# Editing a minibinder against a CIA30 domain protein

The target is an NADH:ubiquinone oxidoreductase intermediate-associated protein 30 (CIA30) domain-containing protein from leotiomyceta.

Target sequence: MTKNQILFSVDNQTPFTLVPNPTTFSDWGDFAAGPTSVKPFQKGDGGHVMSSQSPFVGSAGIVGYSFTSKNGATVYIRLLASNPYLSVRDNWACVSFASFDQGINQDAYNHHYYNEPRHASMEFEGRTLKLTSNIGHADCATATFVLTYLVPDVYQSSFVNQG

Starting minibinder: QSFSAAEVDAMEEELERKFERMVKSSPEVEERARSLRRRLRRARARGPSGQAERTALIAQLFAVLEQSKIELRDQQQEQRRQQ

Modelled complex:
């Protein structure tokens, strides 16, 4: 088993089809497989980053997806995960939403790694898109990204017997 | 867990590329790594007899780079919380 790898797992809990950006970027290691399309309400493969030639480095990468609503509006998401070689530091994951394709490259990776949160949300066509990330602490780590699309919290708490 | 001379050369080339990028973001890494990089140059100059030390120093320098990235991330995240 190759040391220090990341499996990107994408859980699409929305009615949208997630279309992968064919471009991937790894800060450490290499993508052995890129992201694949994720159907509505399905789980899918967001990619697989493995250690490079050097046995002393970890794996780290960023991938992208987009989706388009029935109204023609497109949302872009970016999913980052890092599994450093030294176990003295925790693995890391973070996410973002954007309304434009900002690209998948070294600059995108650096911005996300240093600035973007582990969980993000945005309002989209009257509902809340929420994107969460979690990553295990093993040498072979699964980074799990969950996208949901739910009514805002105020509507989720409405009473059945509201007379 | 021995590496060929060609493999060690490739690892050192990757290390130098990563080091140069990290110095742009965090100049402190140059000072932090100075002693190890000097020792790496000396081990390289010894040729085959220095290869084991060379490999060990390359590993230590990758560790310095990873630690520096984590520290910079923590610093940037803290500054954003204070905005």
């Amino acid at each position: 088993m190759t040391k220090n790898q990341i499996l990107f797992s994408v859980d699409n809990q929305t009615p949208f089809t997630l279309v992968p950006n064919p471009t991937t970027f790894s800060d450490w290691g290499d993508f052995a497989a890129g992201p694949t399309s994720v159907k509505p309400f399905q789980k899918g493969d967001g990619g697989h980053v493995m250690s490079s030639q050097s046995p002393f480095v970890g794996s780290a990468g960023i991938v992208g997806y987009s989706f388009t609503s029935k109204n023609g509006a497109t949302v872009y998401i970016r999913l980052l995960a890092s599994n450093p070689y030294l176990s003295v530091r925790d693995n890391w994951a973070c996410v973002s939403f954007a309304s434009f394709d900002q690209g998948i490259n070294q600059d995108a990776y650096n911005h996300h790694y240093y600035n973007e949160p582990r969980h993000a949300s945005m309002e989209f066509e009257g509902r809340t898109l929420k994107l969460t990330s979690n990553i295990g602490h093993a040498d072979c780590a699964t980074a799990t990204f969950v996208l949901t699309y739910l009514v805002p919290d105020v509507y989720q708490s409405s009473f059945v017997n509201q007379g | 867990q021995s590496f060929s001379a060609a493999e060690v050369d490739a690892m050192e080339e990757e290390l130098e590329r990563k080091f140069e990028r990290m110095v742009k973001s965090s100049p402190e890494v140059e000072e932090r790594a100075r002693s190890l990089r000097r020792r790496l140059r000396r081990a390289r100059a010894r040729g085959p007899s220095g290869q084991a030390e060379r490999t060990a120093l390359i590993a230590q320098l990758f560790a310095v780079l990873e630690q520096s990235k984590i520290e910079l991330r923590d610093q940037q995240q803290e500054q954003r919380r204070q905005q």

All structures and binding outcomes here are computed predictions, and none has been measured.

## The third helix and a position on the first

Is binding gained or reduced by changing the binder's glutamate 66 to glutamine and glutamine 76 to glutamate? Sharply reduced, the prediction says. Glu66 originally rests against the target's Pro84, and Gln76 against its Tyr114. With the negative charge moved along the helix, the binder can no longer be placed reliably, and either edit could be responsible.

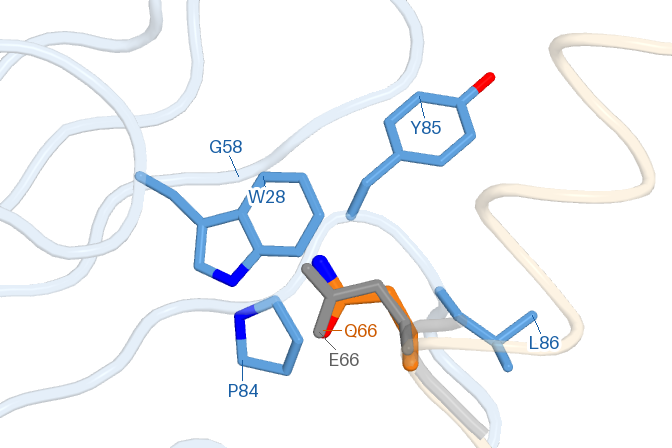
Glutamate 66 to glutamine near the target's Pro84, Tyr85 and Leu86, with the old side chain gray, the new one orange and target residues blue. Each close-up shows one of several predicted models, with close polar atoms joined by dashes; the text follows the consensus of the predictions, so the two can differ.

Do glutamine 67 to proline and isoleucine 70 to leucine make a gain-of-affinity pair? No, predicted affinity falls steeply, and the docking becomes uncertain. Gln67 has no lasting contact to lose, and Ile70 only grazes the target's Tyr113. Proline lacks the backbone NH that a helix needs and may distort this one, though the leucine cannot be cleared.

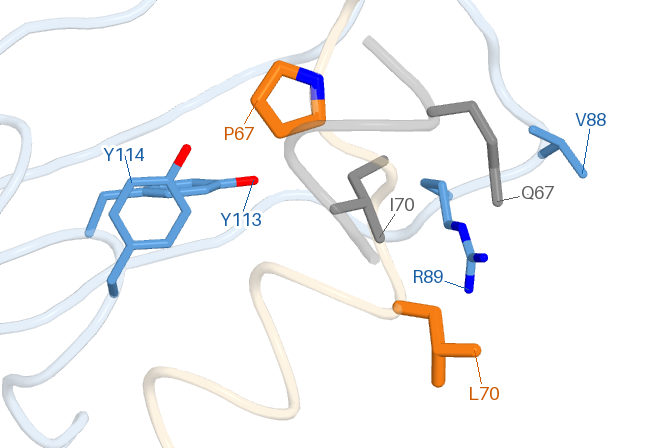
Glutamine 67 to proline and isoleucine 70 to leucine, overlaid on the earlier pose near the target's Val88, Arg89, Tyr113 and Tyr114.

Suppose someone changed glutamate 20 to arginine. Would that be an upgrade for binding? Yes, a predicted upgrade, and it becomes the working design. Neither side chain engages the target, so the benefit is presumably indirect. Far away, the binder's Gln77 gains a hydrogen bond to the target's Tyr113 backbone, and its Arg80 shifts from Asn115 to Pro117.

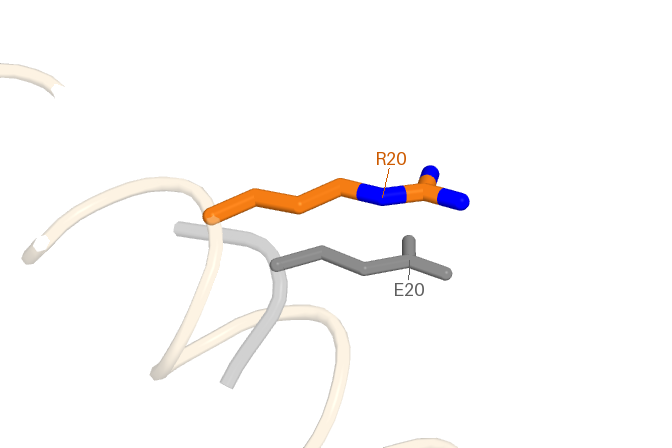
Glutamate 20 to arginine, with no target residue close enough to draw.

## Around the target's Trp28 and Pro84

Is binding gained or reduced with threonine 55 to valine and lysine 69 to glutamine? Gained, in the model, and both edits join the working design. Valine keeps threonine's contact with the target's Phe56 while offering the ring a wholly nonpolar surface. Gln69 trades lysine's salt bridge to the target's Asp27 for hydrogen bonds to Asp27 and Trp28, and lies against the tryptophan. The binder's Glu14 also picks up hydrogen bonds to Ser52 and Ser54, and its Leu65 meets Trp28. The credit cannot be divided between the edits.

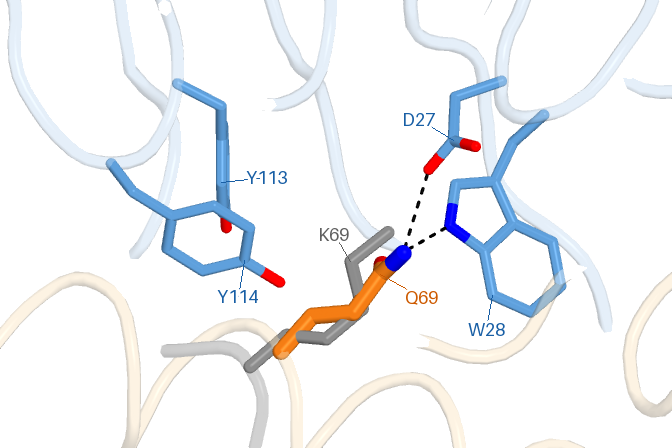
Lysine 69 to glutamine beside the target's Asp27, Trp28, Tyr113 and Tyr114.

Does affinity rise with alanine 63 to phenylalanine and glutamate 66 to methionine? No, computed affinity drops a long way. In the working design, Glu66 now lies along the target's Pro84, Tyr85 and Leu86 and hydrogen-bonds to the backbone of Tyr85 and Leu86. Methionine keeps some of the packing but loses those bonds, a likely cost. Phe63, despite its size, fails to keep even alanine's light touch on Leu86.

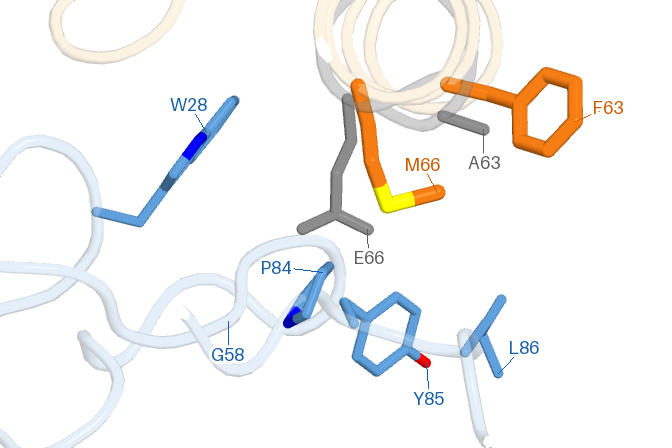
Alanine 63 to phenylalanine and glutamate 66 to methionine near the target's Trp28, Pro84, Tyr85 and Leu86.

Would swapping glutamine 69 to tryptophan and arginine 80 to phenylalanine be an upgrade? No, a severe predicted downgrade, with no trustworthy model of the complex. Gln69 had been hydrogen-bonding to the target's Asp27 and Trp28, and Arg80 to its Asn115 backbone. Bulky rings probably suit at least one of these polar sites poorly.

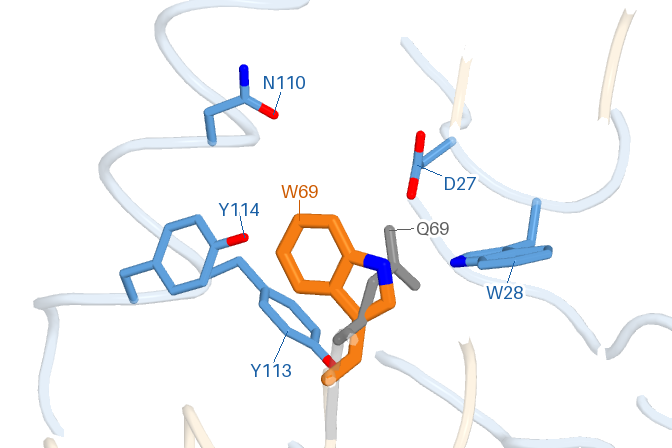
Glutamine 69 to tryptophan among the target's Asp27, Trp28, Asn110, Tyr113 and Tyr114.

Is binding gained or reduced with isoleucine 58 to valine and glutamate 66 to tryptophan? The model says reduced. Position 58 only brushes the target's Phe56 either way. Trp66 lies against Trp28, Val57 and Pro84 and hydrogen-bonds to the Val57 backbone, but abandons Tyr85 and Leu86. The new contacts seem not to repay that loss.

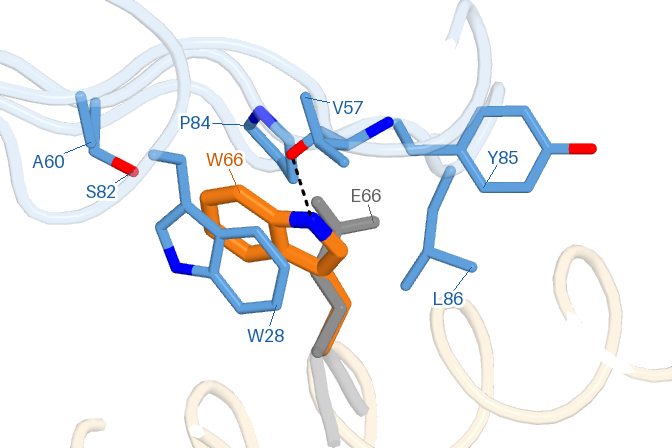
Glutamate 66 to tryptophan near the target's Trp28, Val57, Pro84, Tyr85 and Leu86.

Are glutamate 66 to alanine and glutamine 77 to serine gain-of-affinity substitutions? No, together they greatly lower predicted affinity. Ala66 hardly reaches the target's Pro84 loop. Gln77 had touched the target's Trp92, Tyr114 and Asn115 and bonded to the backbone of Tyr113, Tyr114 and Glu116, while serine holds none of them. Both replacements look too short, and the binder's Arg73 loses hydrogen bonds as well.

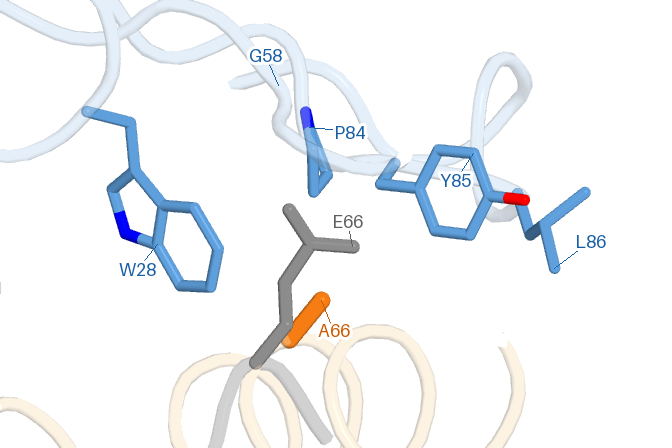
Glutamate 66 to alanine facing the target's Trp28, Pro84, Tyr85 and Leu86.

## The first helix and its surroundings

Suppose we change methionine 11 to glycine and isoleucine 70 to leucine. Is that an upgrade? No, predicted binding is far weaker, and the binder finds no dependable placement. Met11 covers the target's Ser54, Pro55 and Phe56, whereas glycine has no side chain and tends to loosen helices. Ile70 by now touches the target's Pro84 and Asp90. Leu70 also featured in the proline step, so it remains a suspect.

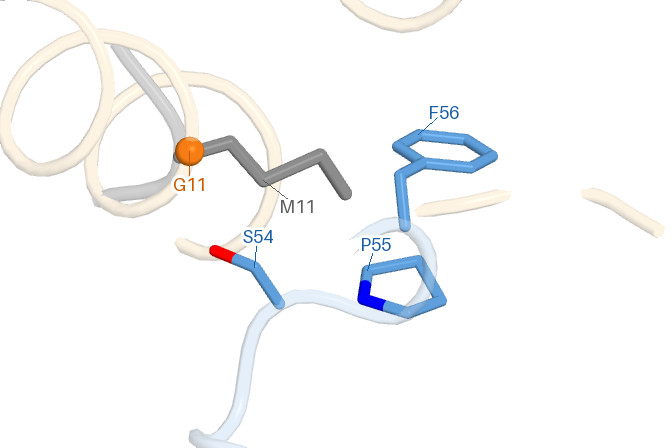
Methionine 11 to glycine, overlaid on the earlier pose beside the target's Ser54, Pro55 and Phe56.

Is binding gained or reduced with lysine 18 to histidine? Neither; the prediction is about the same, and the working design keeps lysine. Histidine preserves the hydrogen bond to the target's Asp27 backbone and the contact with Trp28, but loses the salt bridge to Asp27. The binder's Arg21 forms its own salt bridge there, plus hydrogen bonds to Asp27 and Gln106, which may compensate.

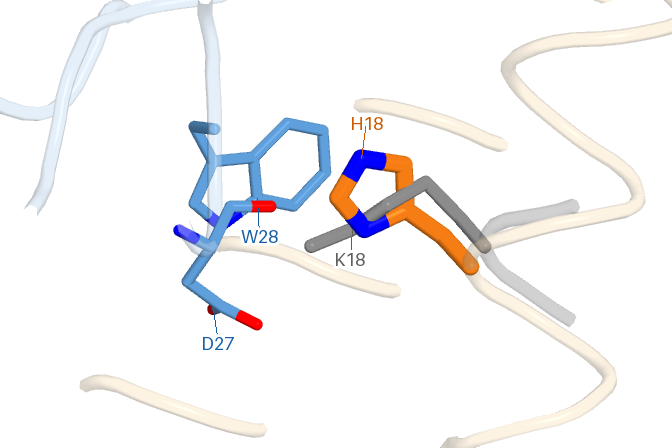
Lysine 18 to histidine beside the target's Asp27 and Trp28.

Do serine 25 to leucine and arginine 42 to glutamate raise affinity? Yes, predicted affinity improves, and both edits are carried forward. Position 25 is in a binder loop and position 42 in the second helix, and neither holds onto the target before or after. The binder's Leu65 even loses touch with the target's Trp28, so the contacts do not explain the gain.

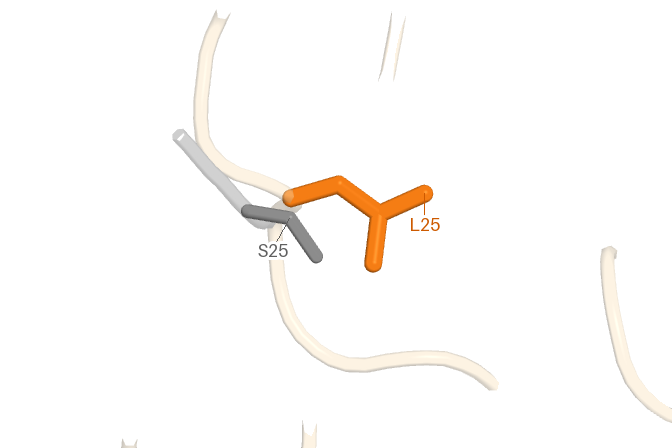
Serine 25 to leucine, with no target residue near enough to show.

Would arginine 21 to lysine with leucine 72 to glutamate be an upgrade? No, a downgrade in the model. Arg21 now bonds to the target's Ser26 and Asp27 backbone and to Gln106, besides forming a salt bridge with Asp27. Lysine has the same charge but lacks arginine's broad hydrogen-bonding head, and merely skims Gln106. Glu72 still meets the target's Tyr114, though a charge may suit that ring less than leucine does.

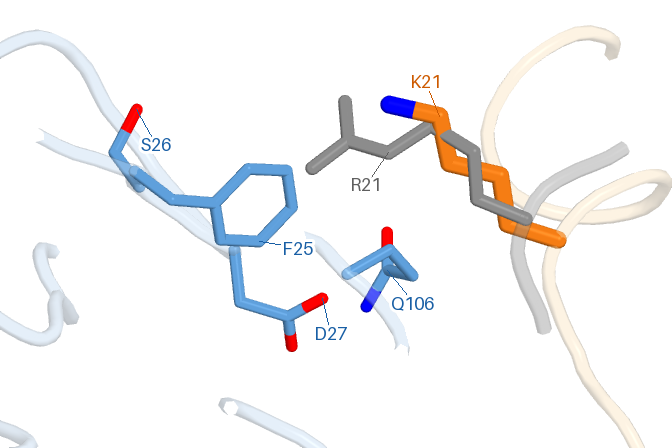
Arginine 21 to lysine near the target's Phe25, Ser26, Asp27 and Gln106.

## The central contacts and their flanks

Is binding gained or reduced with glutamate 66 to leucine alone? Reduced, according to the prediction. Leucine still sits against the target's Trp28, Pro84 and Tyr85, but loses Leu86 and the backbone hydrogen bonds. With no companion edit, this step suggests that nonpolar packing cannot replace a carboxylate accepting bonds from the loop's NH groups.

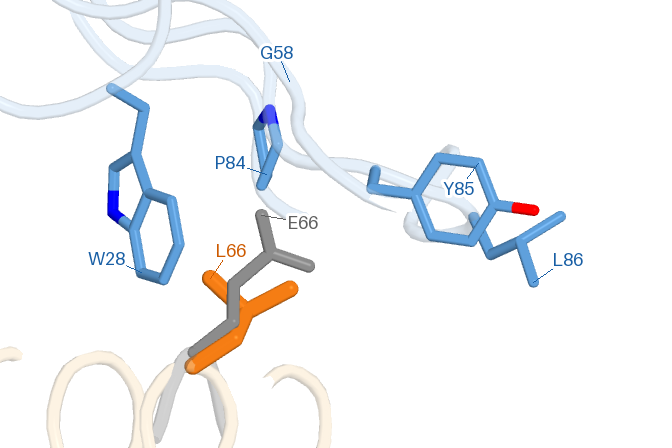
Glutamate 66 to leucine beside the target's Trp28, Pro84, Tyr85 and Leu86.

Are glutamine 69 to lysine and glutamine 76 to leucine a gain-of-affinity combination? No, modelled affinity is much lower. Lys69 restores the salt bridge to the target's Asp27 but lets go of Trp28. Leu76 keeps the contact with Tyr114, while neighboring Gln77 loses its bond to the target's Tyr113 backbone. The result fits a preference for glutamine at 69, although that exchange is never tested alone.

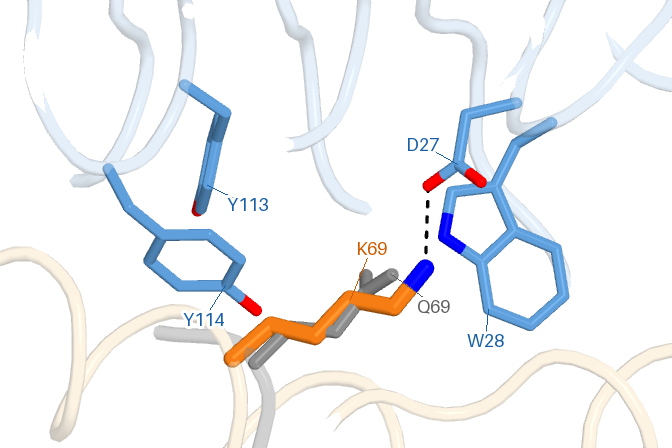
Glutamine 69 to lysine near the target's Asp27, Trp28, Tyr113 and Tyr114.

Suppose someone changed phenylalanine 3 to leucine and glutamate 14 to lysine. Would binding benefit? No, it is predicted to weaken. The smaller Leu3 slips off the target's Pro55, and Lys14 bonds to Ser54 but no longer to Ser52. The binder's Phe62 also loses Phe56, and its Gln77 loses backbone bonds, so the interface appears to loosen beyond the edited sites.

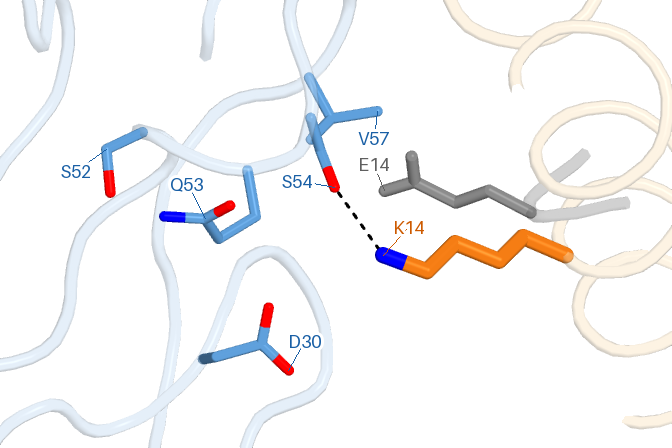
Glutamate 14 to lysine near the target's Asp30, Ser52, Gln53 and Ser54.

Is binding gained or reduced with glutamate 14 to isoleucine and phenylalanine 62 to tyrosine? Neither; it is predicted to stay roughly level, and the working design is unchanged. Tyr62 keeps phenylalanine's contacts with the target's Trp28, Phe56 and Val57. Ile14 gives up the hydrogen bonds to Ser52 and Ser54, which suggests they are dispensable, unless the tyrosine offsets their loss.

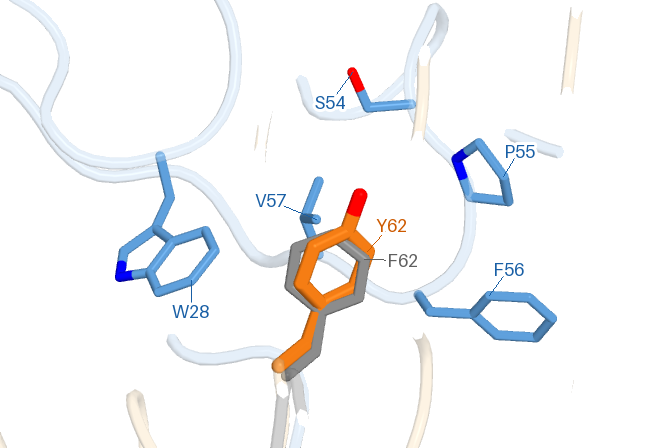
Phenylalanine 62 to tyrosine against the target's Trp28, Phe56 and Val57.

Does affinity increase with phenylalanine 62 to leucine and glutamine 77 to arginine? No, the model shows a large decline. Leu62 touches the same target residues as phenylalanine. Arg77 keeps the backbone bonds to the target's Tyr113 and Glu116, adds His112, and trades contact with Tyr114 for Asn115, while the binder's Arg80 leaves Pro117. These contacts hardly explain so large a drop, though leucine may fill its hydrophobic site less fully.

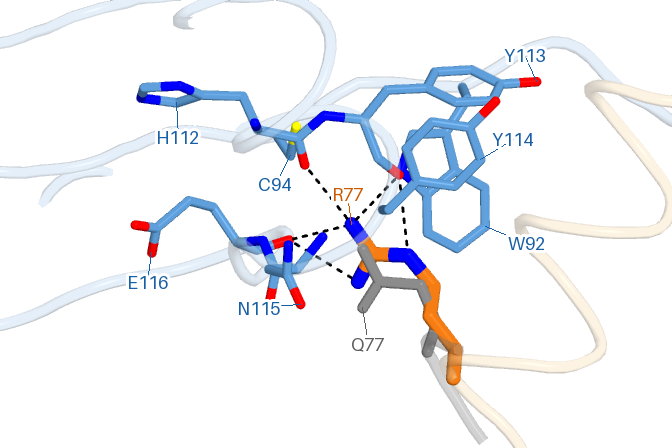
Glutamine 77 to arginine near the target's Trp92, His112, Tyr113, Tyr114 and Glu116.

Would glutamate 66 to aspartate be an upgrade? No, a major predicted downgrade. Aspartate keeps the charge but is one methylene shorter, so it only grazes the target's Trp28 and Pro84 loop, and the backbone bonds disappear. The binder's Lys18 and Gln69 lose hydrogen bonds around the target's Asp27 and Trp28 too. Reach evidently matters here, since charge alone is not enough.

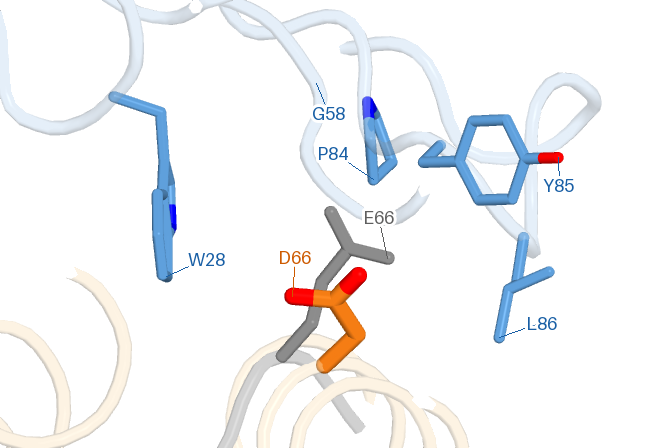
Glutamate 66 to aspartate facing the target's Trp28, Pro84, Tyr85 and Leu86.

## What this target wants

The best design carries glutamate 20 to arginine, serine 25 to leucine, arginine 42 to glutamate, threonine 55 to valine and lysine 69 to glutamine. Its interface is modelled confidently, and its predicted binding is far better than the starting design's.

Final sequence: QSFSAAEVDAMEEELERKFRRMVKLSPEVEERARSLRRRLREARARGPSGQAERVALIAQLFAVLEQSQIELRDQQQEQRRQQ

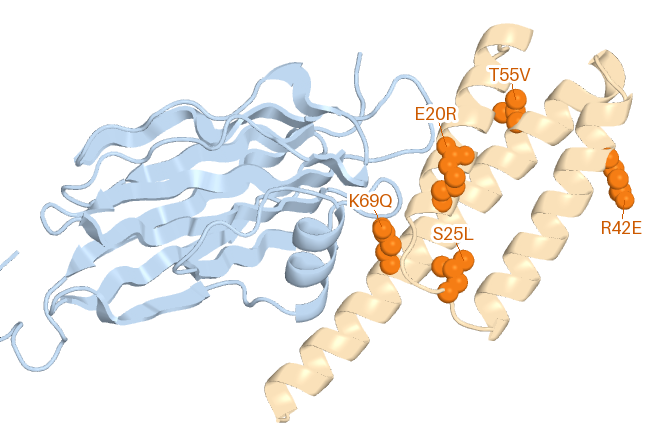
The final complex, with the target pale blue, the binder pale orange and side chains that differ from the start shown as orange spheres.

The predictions most clearly favor glutamate at binder position 66, long enough to hydrogen-bond to the target's Tyr85 and Leu86 backbone. Leucine and aspartate each do worse alone, as does every pair that replaces it.

Evidence elsewhere comes mostly from paired edits. Around the target's Asp27 and Trp28, it favors the binder's Gln69 and Arg21, with lysine or histidine at 18. The target's Pro55, Phe56 and Val57 appear to want nonpolar cover from the binder's Phe3, Met11, Val55 and an aromatic ring at 62. Along the target's Trp92 and Tyr113 to Pro117, the favored design keeps Leu72 beside the long polar side chains of Arg73, Gln76, Gln77 and Arg80.

The predictions argue against shortening these contact residues, replacing hydrogen-bonding side chains at 66, 69 or 80 with bulky rings, and putting proline or glycine into the binding helices. They also favor exploring beyond the interface, since Arg20 and the Leu25 and Glu42 pair improve computed binding without any steady hold on the target.